Mutational analysis of a minibinder against a Sphingobacterium acetyltransferase

The binder covers a largely helical surface of a GNAT family acetyltransferase from Sphingobacterium, where aromatic and aliphatic side chains lie among charged ones.

Target sequence: MTDWYIEQVFAARTWKLRKEVFSAKGHLSEVMLDGDFEAAHFAAYSGDEVVGILTLLSSEGDYEILYFAVHPDFRKKGAGSALLGYALQFVKTVEGRSLFVRATSEQQHFWIRNGFVMMKESGKPDRLPSSSHCLQRDVENNANHVRYAWQSI

Starting binder, 88 residues: MRFKRLRDAKTARDVVRYFFAIDESGDANPEVYEEFKEVAREFIEERRRSSGRRSRELFKMVQFIPSFIYYYYEDEDAYERILRALRR

Structure prediction before any mutation:
Amino acid sequence: MTDWYIEQVFAARTWKLRKEVFSAKGHLSEVMLDGDFEAAHFAAYSGDEVVGILTLLSSEGDYEILYFAVHPDFRKKGAGSALLGYALQFVKTVEGRSLFVRATSEQQHFWIRNGFVMMKESGKPDRLPSSSHCLQRDVENNANHVRYAWQSI
Amino acid sequence: MRFKRLRDAKTARDVVRYFFAIDESGDANPEVYEEFKEVAREFIEERRRSSGRRSRELFKMVQFIPSFIYYYYEDEDAYERILRALRR
């Protein structure tokens, strides 16, 4: 079993990998969040290098996973699940009301396997900004995203 | 970008836009590094003389600077010093 070194980090430690994975033009402006300094950030390390990231942003105790990625060379080695476990423990420790992610159907198996439940459309408006939390642009791909939530206890 | 110097920023969004311009140009040279540090000190001093909305805005403005210093120059010591000065 591979034990991953995970720690909570300040936002700027996540920006290099965030830009590498999510930026089409290679610009930080495409991936930086308005709420980066209020958010909780976690990093997985291989040696001194950040190879996995997870960012949580909350509103009124509801936590959304906004960035969740593992560097391609390190995928399928448990880093993603380890990051998610850390995030779940964090939300429990701070007594968060919920934890959810907006994900595509292609990602469904991963989220279900990790204890998330697909949420049928509710009548509740989103309390957080849309999935386009970037400072510079709106992301137009929300039409393909479905909410998956950790079973609230 | 409507201004040419970081010290001319009025809001946190101005600070962020200045940094994005530097990021896009790839021009993170030593003069920019010294500018970041100098302006952070100036904004912290102004915040100490300010209250209310201006004080909160200056806090946000400074908050971005050490993060960009860390990101471009990997100077975690400067990051920590500036944040410590900001938070008193």
């Amino acid at each position: 079993m591979t034990d991953w070194y995970i720690e909570q980090v300040f936002a700027a430690r996540t920006w290099k990998l965030r830009k590498e994975v999510f930026s089409a033009k290679g610009h930080l402006s495409e991936v930086m969040l308005d709420g980066d300094f209020e958010a909780a950030h976690f990093a997985a390390y291989s040696g001194d290098e950040v190879v996995g990231i997870l960012t949580l942003l909350s509103s009124e105790g509801d936590y959304e996973i906004l960035y969740f990625a593992v560097h391609p060379d390190f995928r399928k080695k448990g880093a993603g699940s380890a990051l998610l476990g850390y995030a779940l423990q964090f939300v429990k420790t701070v007594e968060g009301r919920s934890l959810f992610v907006r994900a595509t159907s292609e990602q469904q198996h991963f989220w279900i396997r990790n204890g998330f439940v697909m949420m049928k459309e509710s009548g509740k408006p989103d309390r957080l900004p849309s999935s386009s939390h970037c400072l510079q642009r709106d992301v137009e791909n929300n039409a393909n995203h479905v909410r998956y939530a950790w079973q609230s206890i | 970008m409507r201004f040419k110097r970081l010290r001319d920023a009025k809001t946190a969004r101005d600070v962020v836009r200045y940094f994005f311009a530097i990021d896009e140009s790839g021009d993170a040279n030593p003069e920019v590094y010294e500018e970041f540090k100098e302006v952070a000190r100036e904004f912290i001093e102004e915040r100490r003389r300010s209250s209310g909305r201006r004080s909160r805005e200056l806090f946000k403005m400074v908050q971005f600077i050490p993060s960009f210093i860390y990101y471009y120059y990997e100077d975690e010591d400067a990051y920590e010093r500036i944040l410590r000065a900001l938070r008193r």

At the outset, binder helix 1 meets target K19, H27, L28, S29 and M32. Helix 3 extends across target F10, A12, R13, W15, K19, L28, M32 and F37, and helix 4 reaches F10 and R13. All structures and binding outcomes described here are computational estimates, and none has been measured. Mutations always refer to the binder, and each design is made from and compared with the reference, the best design up to that point.

1. S67V replaces a helix 3 serine that rests against target W15 and F37. The design is predicted to bind far more weakly, and no reliable pose emerges. The space beside these rings may be too tight for a β-branched side chain, which is also less suited to a helix.

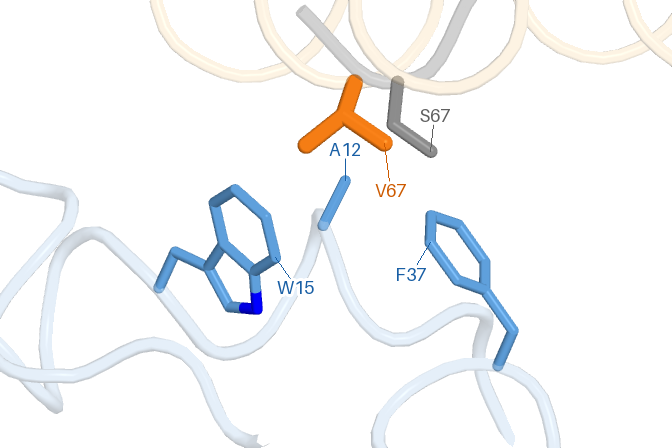
S67V near target A12, W15 and F37, with the old side chain in gray, the new one in orange and target residues in blue. Only one of the repeated predictions is pictured each time, with dashes for its possible hydrogen bonds; the discussion ignores those that don't recur across predictions.

2. In R13P+S67A+Y70V, binder R13 only grazes target L135, S67 lies against W15 and F37, and Y70 covers target F10, A12 and R13, hydrogen bonding to the last. The result is a large predicted loss, with no dependable model of the complex. Proline could disturb helix 1 and valine offers less surface than tyrosine, but their effects cannot be separated from that of S67A.

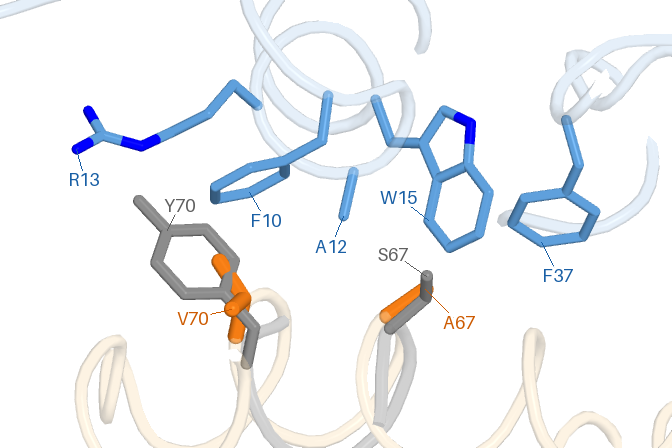
Y70V and S67A with target F10, A12, R13, W15 and F37.

3. F68V+Y70H+Y79F alters aromatic residues: F68 contacts target W15, L28 and M32, Y70 contacts F10, A12 and R13, and Y79 contacts F10. Predicted affinity is much lower, and the binder cannot be placed with confidence. Reduced hydrophobic coverage at 68 and 70 is a plausible cause, although no mutation is isolated.

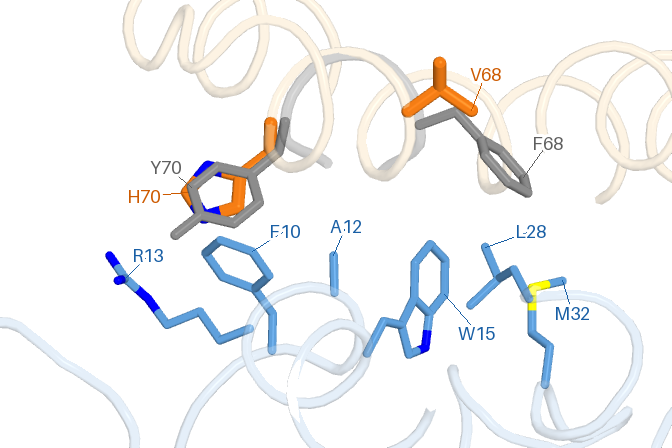
Y70H and F68V, laid onto the earlier design's pose, near target F10, A12, R13, W15, L28 and M32.

4. D23L exchanges a helix 1 aspartate that forms a salt bridge with target K19 and a hydrogen bond to the L28 backbone. The mutation is predicted to be very harmful, leaving the pose uncertain. Leucine can make neither interaction and would probably cover these polar groups without satisfying them.

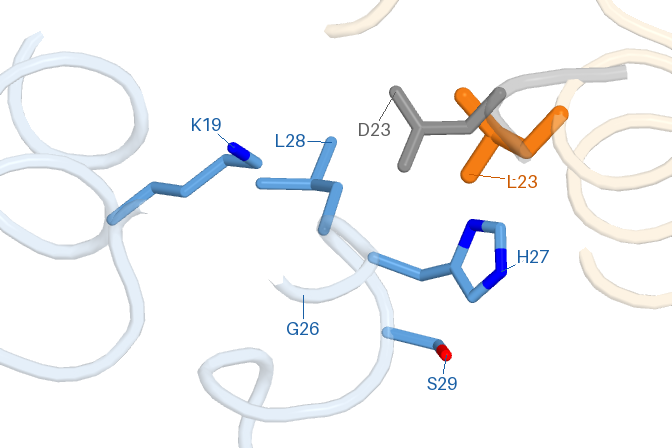
D23L beside target K19, G26, H27, L28 and S29.

5. F64Y adds a hydroxyl to a helix 3 ring that sits against target M32 and F37. This design is a better predicted binder and becomes the reference. Y64 keeps both partners, while binder E74 gains a salt bridge to target K16 and binder Y70 loses its hydrogen bond to target R13. A small adjustment of the pose may be responsible, as the contacts at 64 do not explain the gain.

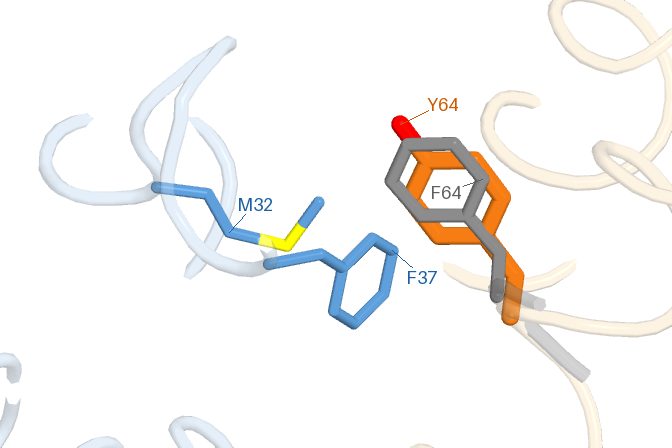
F64Y with target M32 and F37.

6. E24R+Q63D changes the charge at E24, which touches target H27, and at Q63, which touches F37. A large predicted loss follows, without a credible pose. Aspartate is shorter than glutamine and a poor partner for an aromatic face, but the charge reversal at 24 could equally be responsible.

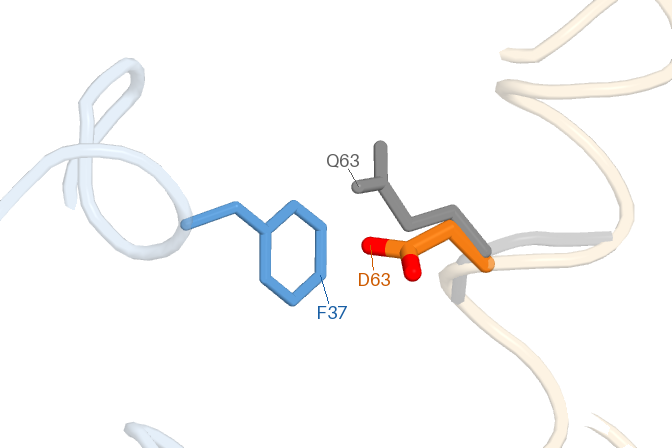
Q63D, laid onto the earlier design's pose, beside target F37.

7. V16K+K60R+Y70F involves V16 and K60, neither in steady contact with the target in the reference, and Y70, which lies over target F10, A12 and R13. The design is predicted to bind more tightly, and all three mutations are carried forward. Binder K16 forms a salt bridge with target D34, F70 keeps the tyrosine's partners, and R60 has no stable contact; binder F20 loses touch with target L28. The new charge pair is an attractive explanation, though it is not tested alone.

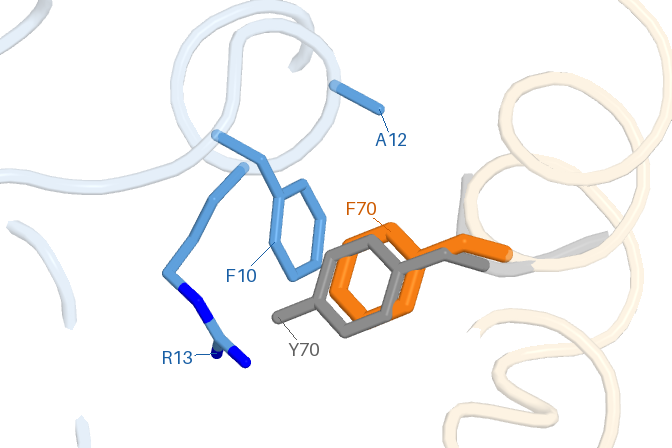
Y70F against target F10, A12 and R13.

8. K16E+F19Y+F20M lies within helix 1, where binder K16 pairs with target D34, F19 has no persistent contact, and F20 meets S29 and M32. This is a much poorer predicted binder, with no trustworthy pose. Glutamate at 16 would be expected to repel D34, although the other mutations may contribute.

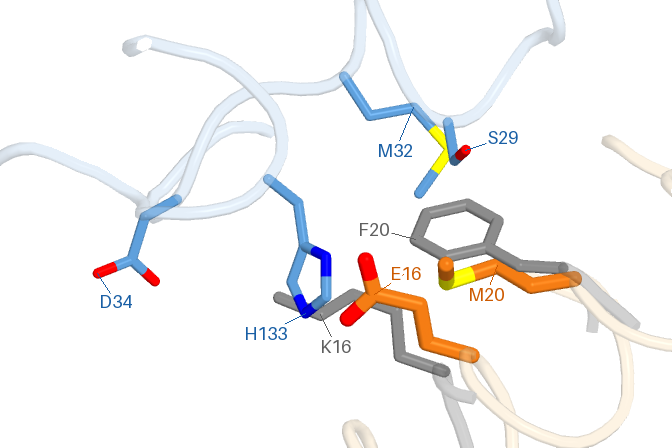
F20M and K16E near target S29, M32, D34 and H133.

9. F20N+Q63Y+Y79M replaces the residues touching target S29 and M32 (F20), F37 (Q63) and F10 (Y79). Predicted affinity falls sharply, and the binding geometry is unresolved. A polar group beside M32, extra bulk beside F37 and the removal of a ring from F10 could each carry a cost.

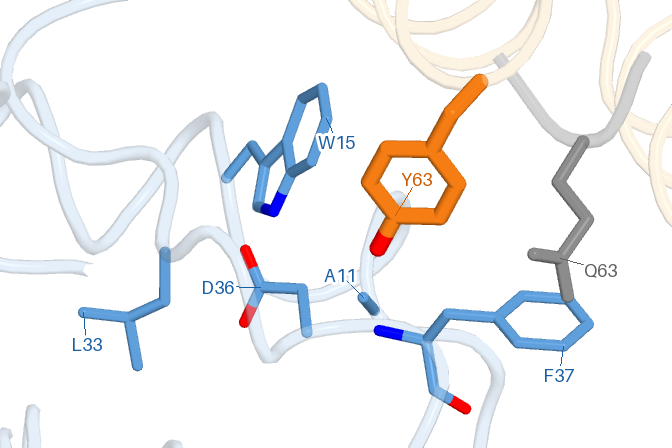
Q63Y among target A11, W15, L33, D36 and F37.

10. E74G removes a loop side chain that, in the current reference, only brushes target K16. The mutation is predicted to be harmless, and the reference is unchanged. Glycine makes no lasting contact, suggesting that this marginal interaction contributes little.

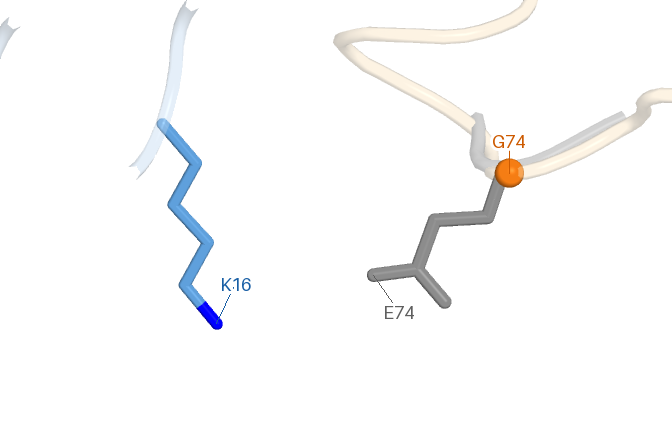
E74G near target K16.

11. Y79A truncates the helix 4 tyrosine that rests on target F10. The design is predicted to bind much more weakly. Alanine no longer reaches the target, and binder L83 contacts F10 instead. That substitute appears insufficient, which points to a need for a large side chain at 79.

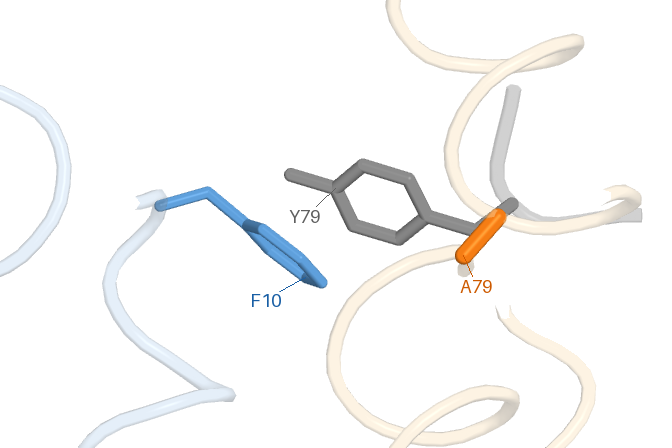
Y79A with target F10.

12. Y64S puts a small polar residue in place of the ring contacting target M32 and F37. The predicted loss is large. Serine still touches F37 but not M32, and the salt bridge between binder K16 and target D34 disappears. Since both phenylalanine and tyrosine are accommodated here, the ring probably fills space and steadies neighbouring contacts.

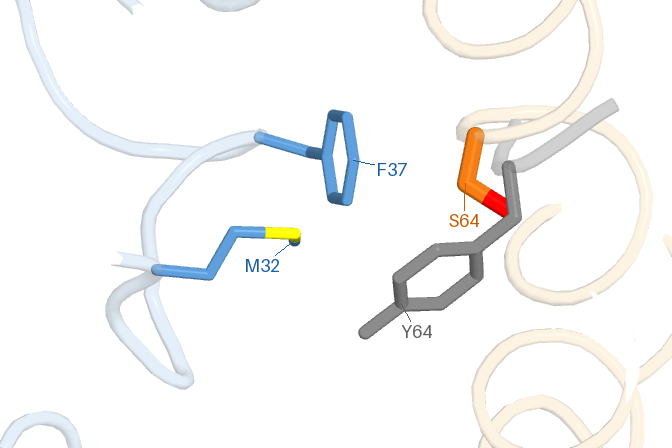
Y64S with target M32 and F37.

13. F20L substitutes an aliphatic side chain for the helix 1 ring lying against target S29 and M32. Predicted affinity is higher, and this design becomes the reference. L20 retains both contacts and restores the one with target L28, while binder K16 now also leans on M32. Leucine seems to fit this patch more closely than a flat, rigid ring.

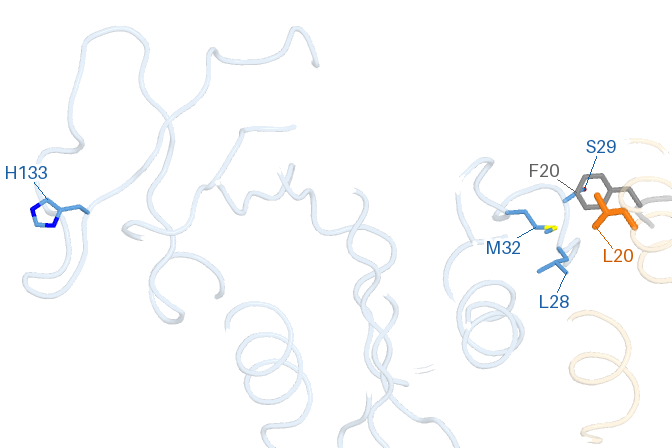
F20L near target L28, S29, M32 and H133.

14. P66A+I69V changes helix 3 residues that have no steady contact with the target. The pair is predicted to be helpful and is retained in the reference. Neither new residue engages the target, but binder R60 now contacts F37, and binder F68 loses M32. Replacing proline may make the helix more regular, though the effect is indirect and cannot be assigned to either mutation.

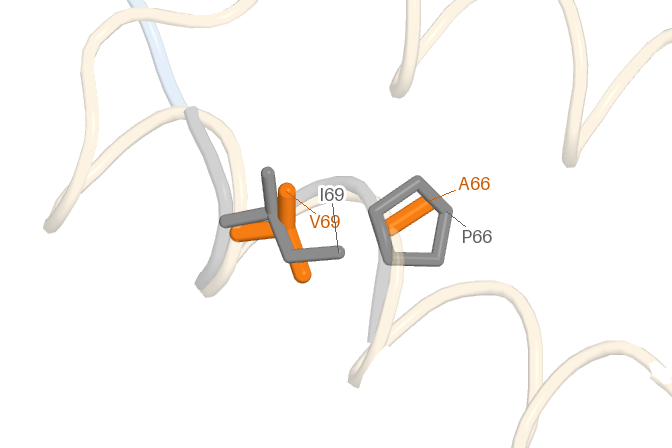
P66A and I69V, with no target residue close enough to be drawn.

15. E74D shortens the loop glutamate, which in this reference forms a salt bridge with target K16. Predicted affinity is essentially unchanged, and the glutamate stays. Aspartate makes no stable contact, so, as with glycine, the interaction appears dispensable.

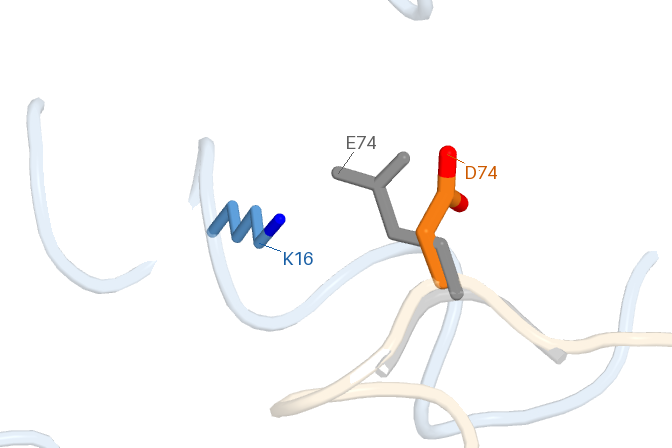
E74D near target K16.

16. E24Q neutralises a glutamate that touches target H27 and now hydrogen bonds to S29. There is no appreciable predicted gain or loss, and the reference stands. Glutamine keeps the H27 contact without the hydrogen bond, implying that neither that bond nor the negative charge matters much.

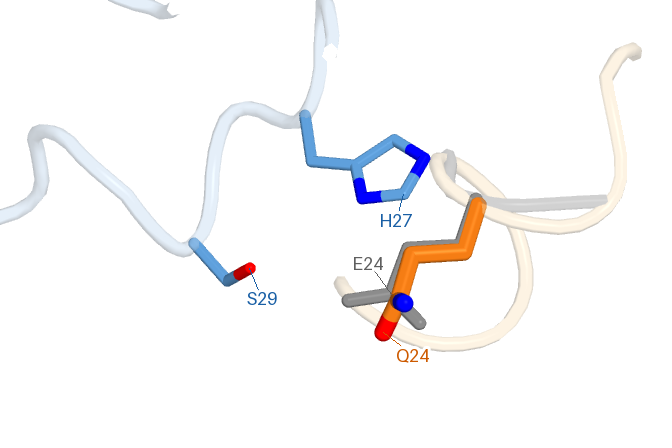
E24Q with target H27 and S29.

17. Q63F introduces a ring where glutamine lies against target F37. The design is a poorer predicted binder and is not carried forward. F63 still contacts F37, but binder R60 no longer does. The bulkier residue may displace the arginine, exchanging one contact for another to no advantage.

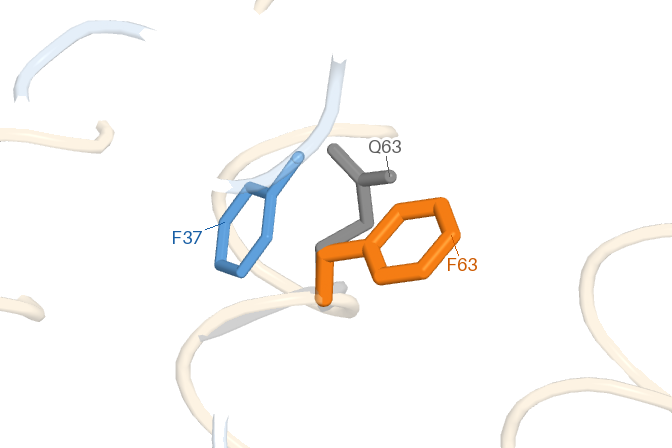
Q63F beside target F37.

The best design overall is design 14, which carries V16K+F20L+K60R+F64Y+P66A+I69V+Y70F. It is predicted to bind far more tightly than the starting binder, and its interface is modelled with confidence.

Final binder: MRFKRLRDAKTARDVKRYFLAIDESGDANPEVYEEFKEVAREFIEERRRSSGRRSRELFRMVQYIASFVFYYYEDEDAYERILRALRR

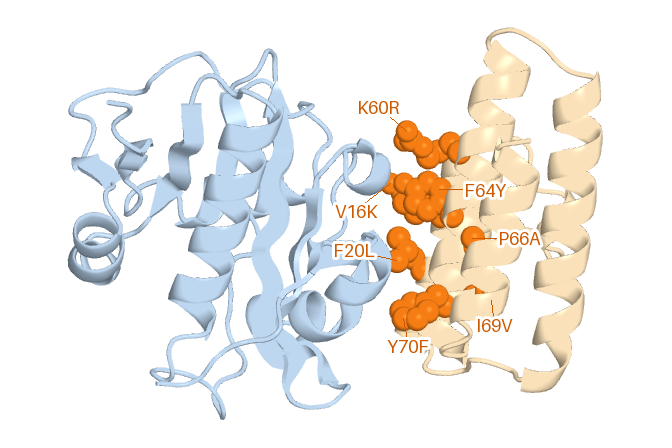
The whole final complex, with the target in pale blue, the binder in pale orange and side chains that differ from the start as orange spheres.

The predictions favor a binder that covers the target's hydrophobic residues with side chains of well-matched size. Single mutations support an aromatic residue at binder position 64 beside target F37, preferably tyrosine; a large residue such as tyrosine at 79 against F10; and leucine over phenylalanine at 20 against L28, S29 and M32. They also favor serine over valine at 67, beside W15 and F37, and glutamine over phenylalanine at 63. Binder F68 and Y71 cover target W15 and L28, and F70 covers F10, A12 and R13, although none of these is varied alone.

Among polar contacts, the evidence is strongest for binder D23, which pairs with target K19 and the L28 backbone. The final model also joins binder K16 to target D34, binder R60 to target E38 and binder E76 to target R13, but their individual contributions are unknown. The acidic side chains at binder positions 24 and 74 appear optional. The predictions argue against truncating the rings at 64 and 79, placing a hydrophobic residue at 23, or adding bulk at 63 and 67, and they suggest caution with a negative charge facing target D34.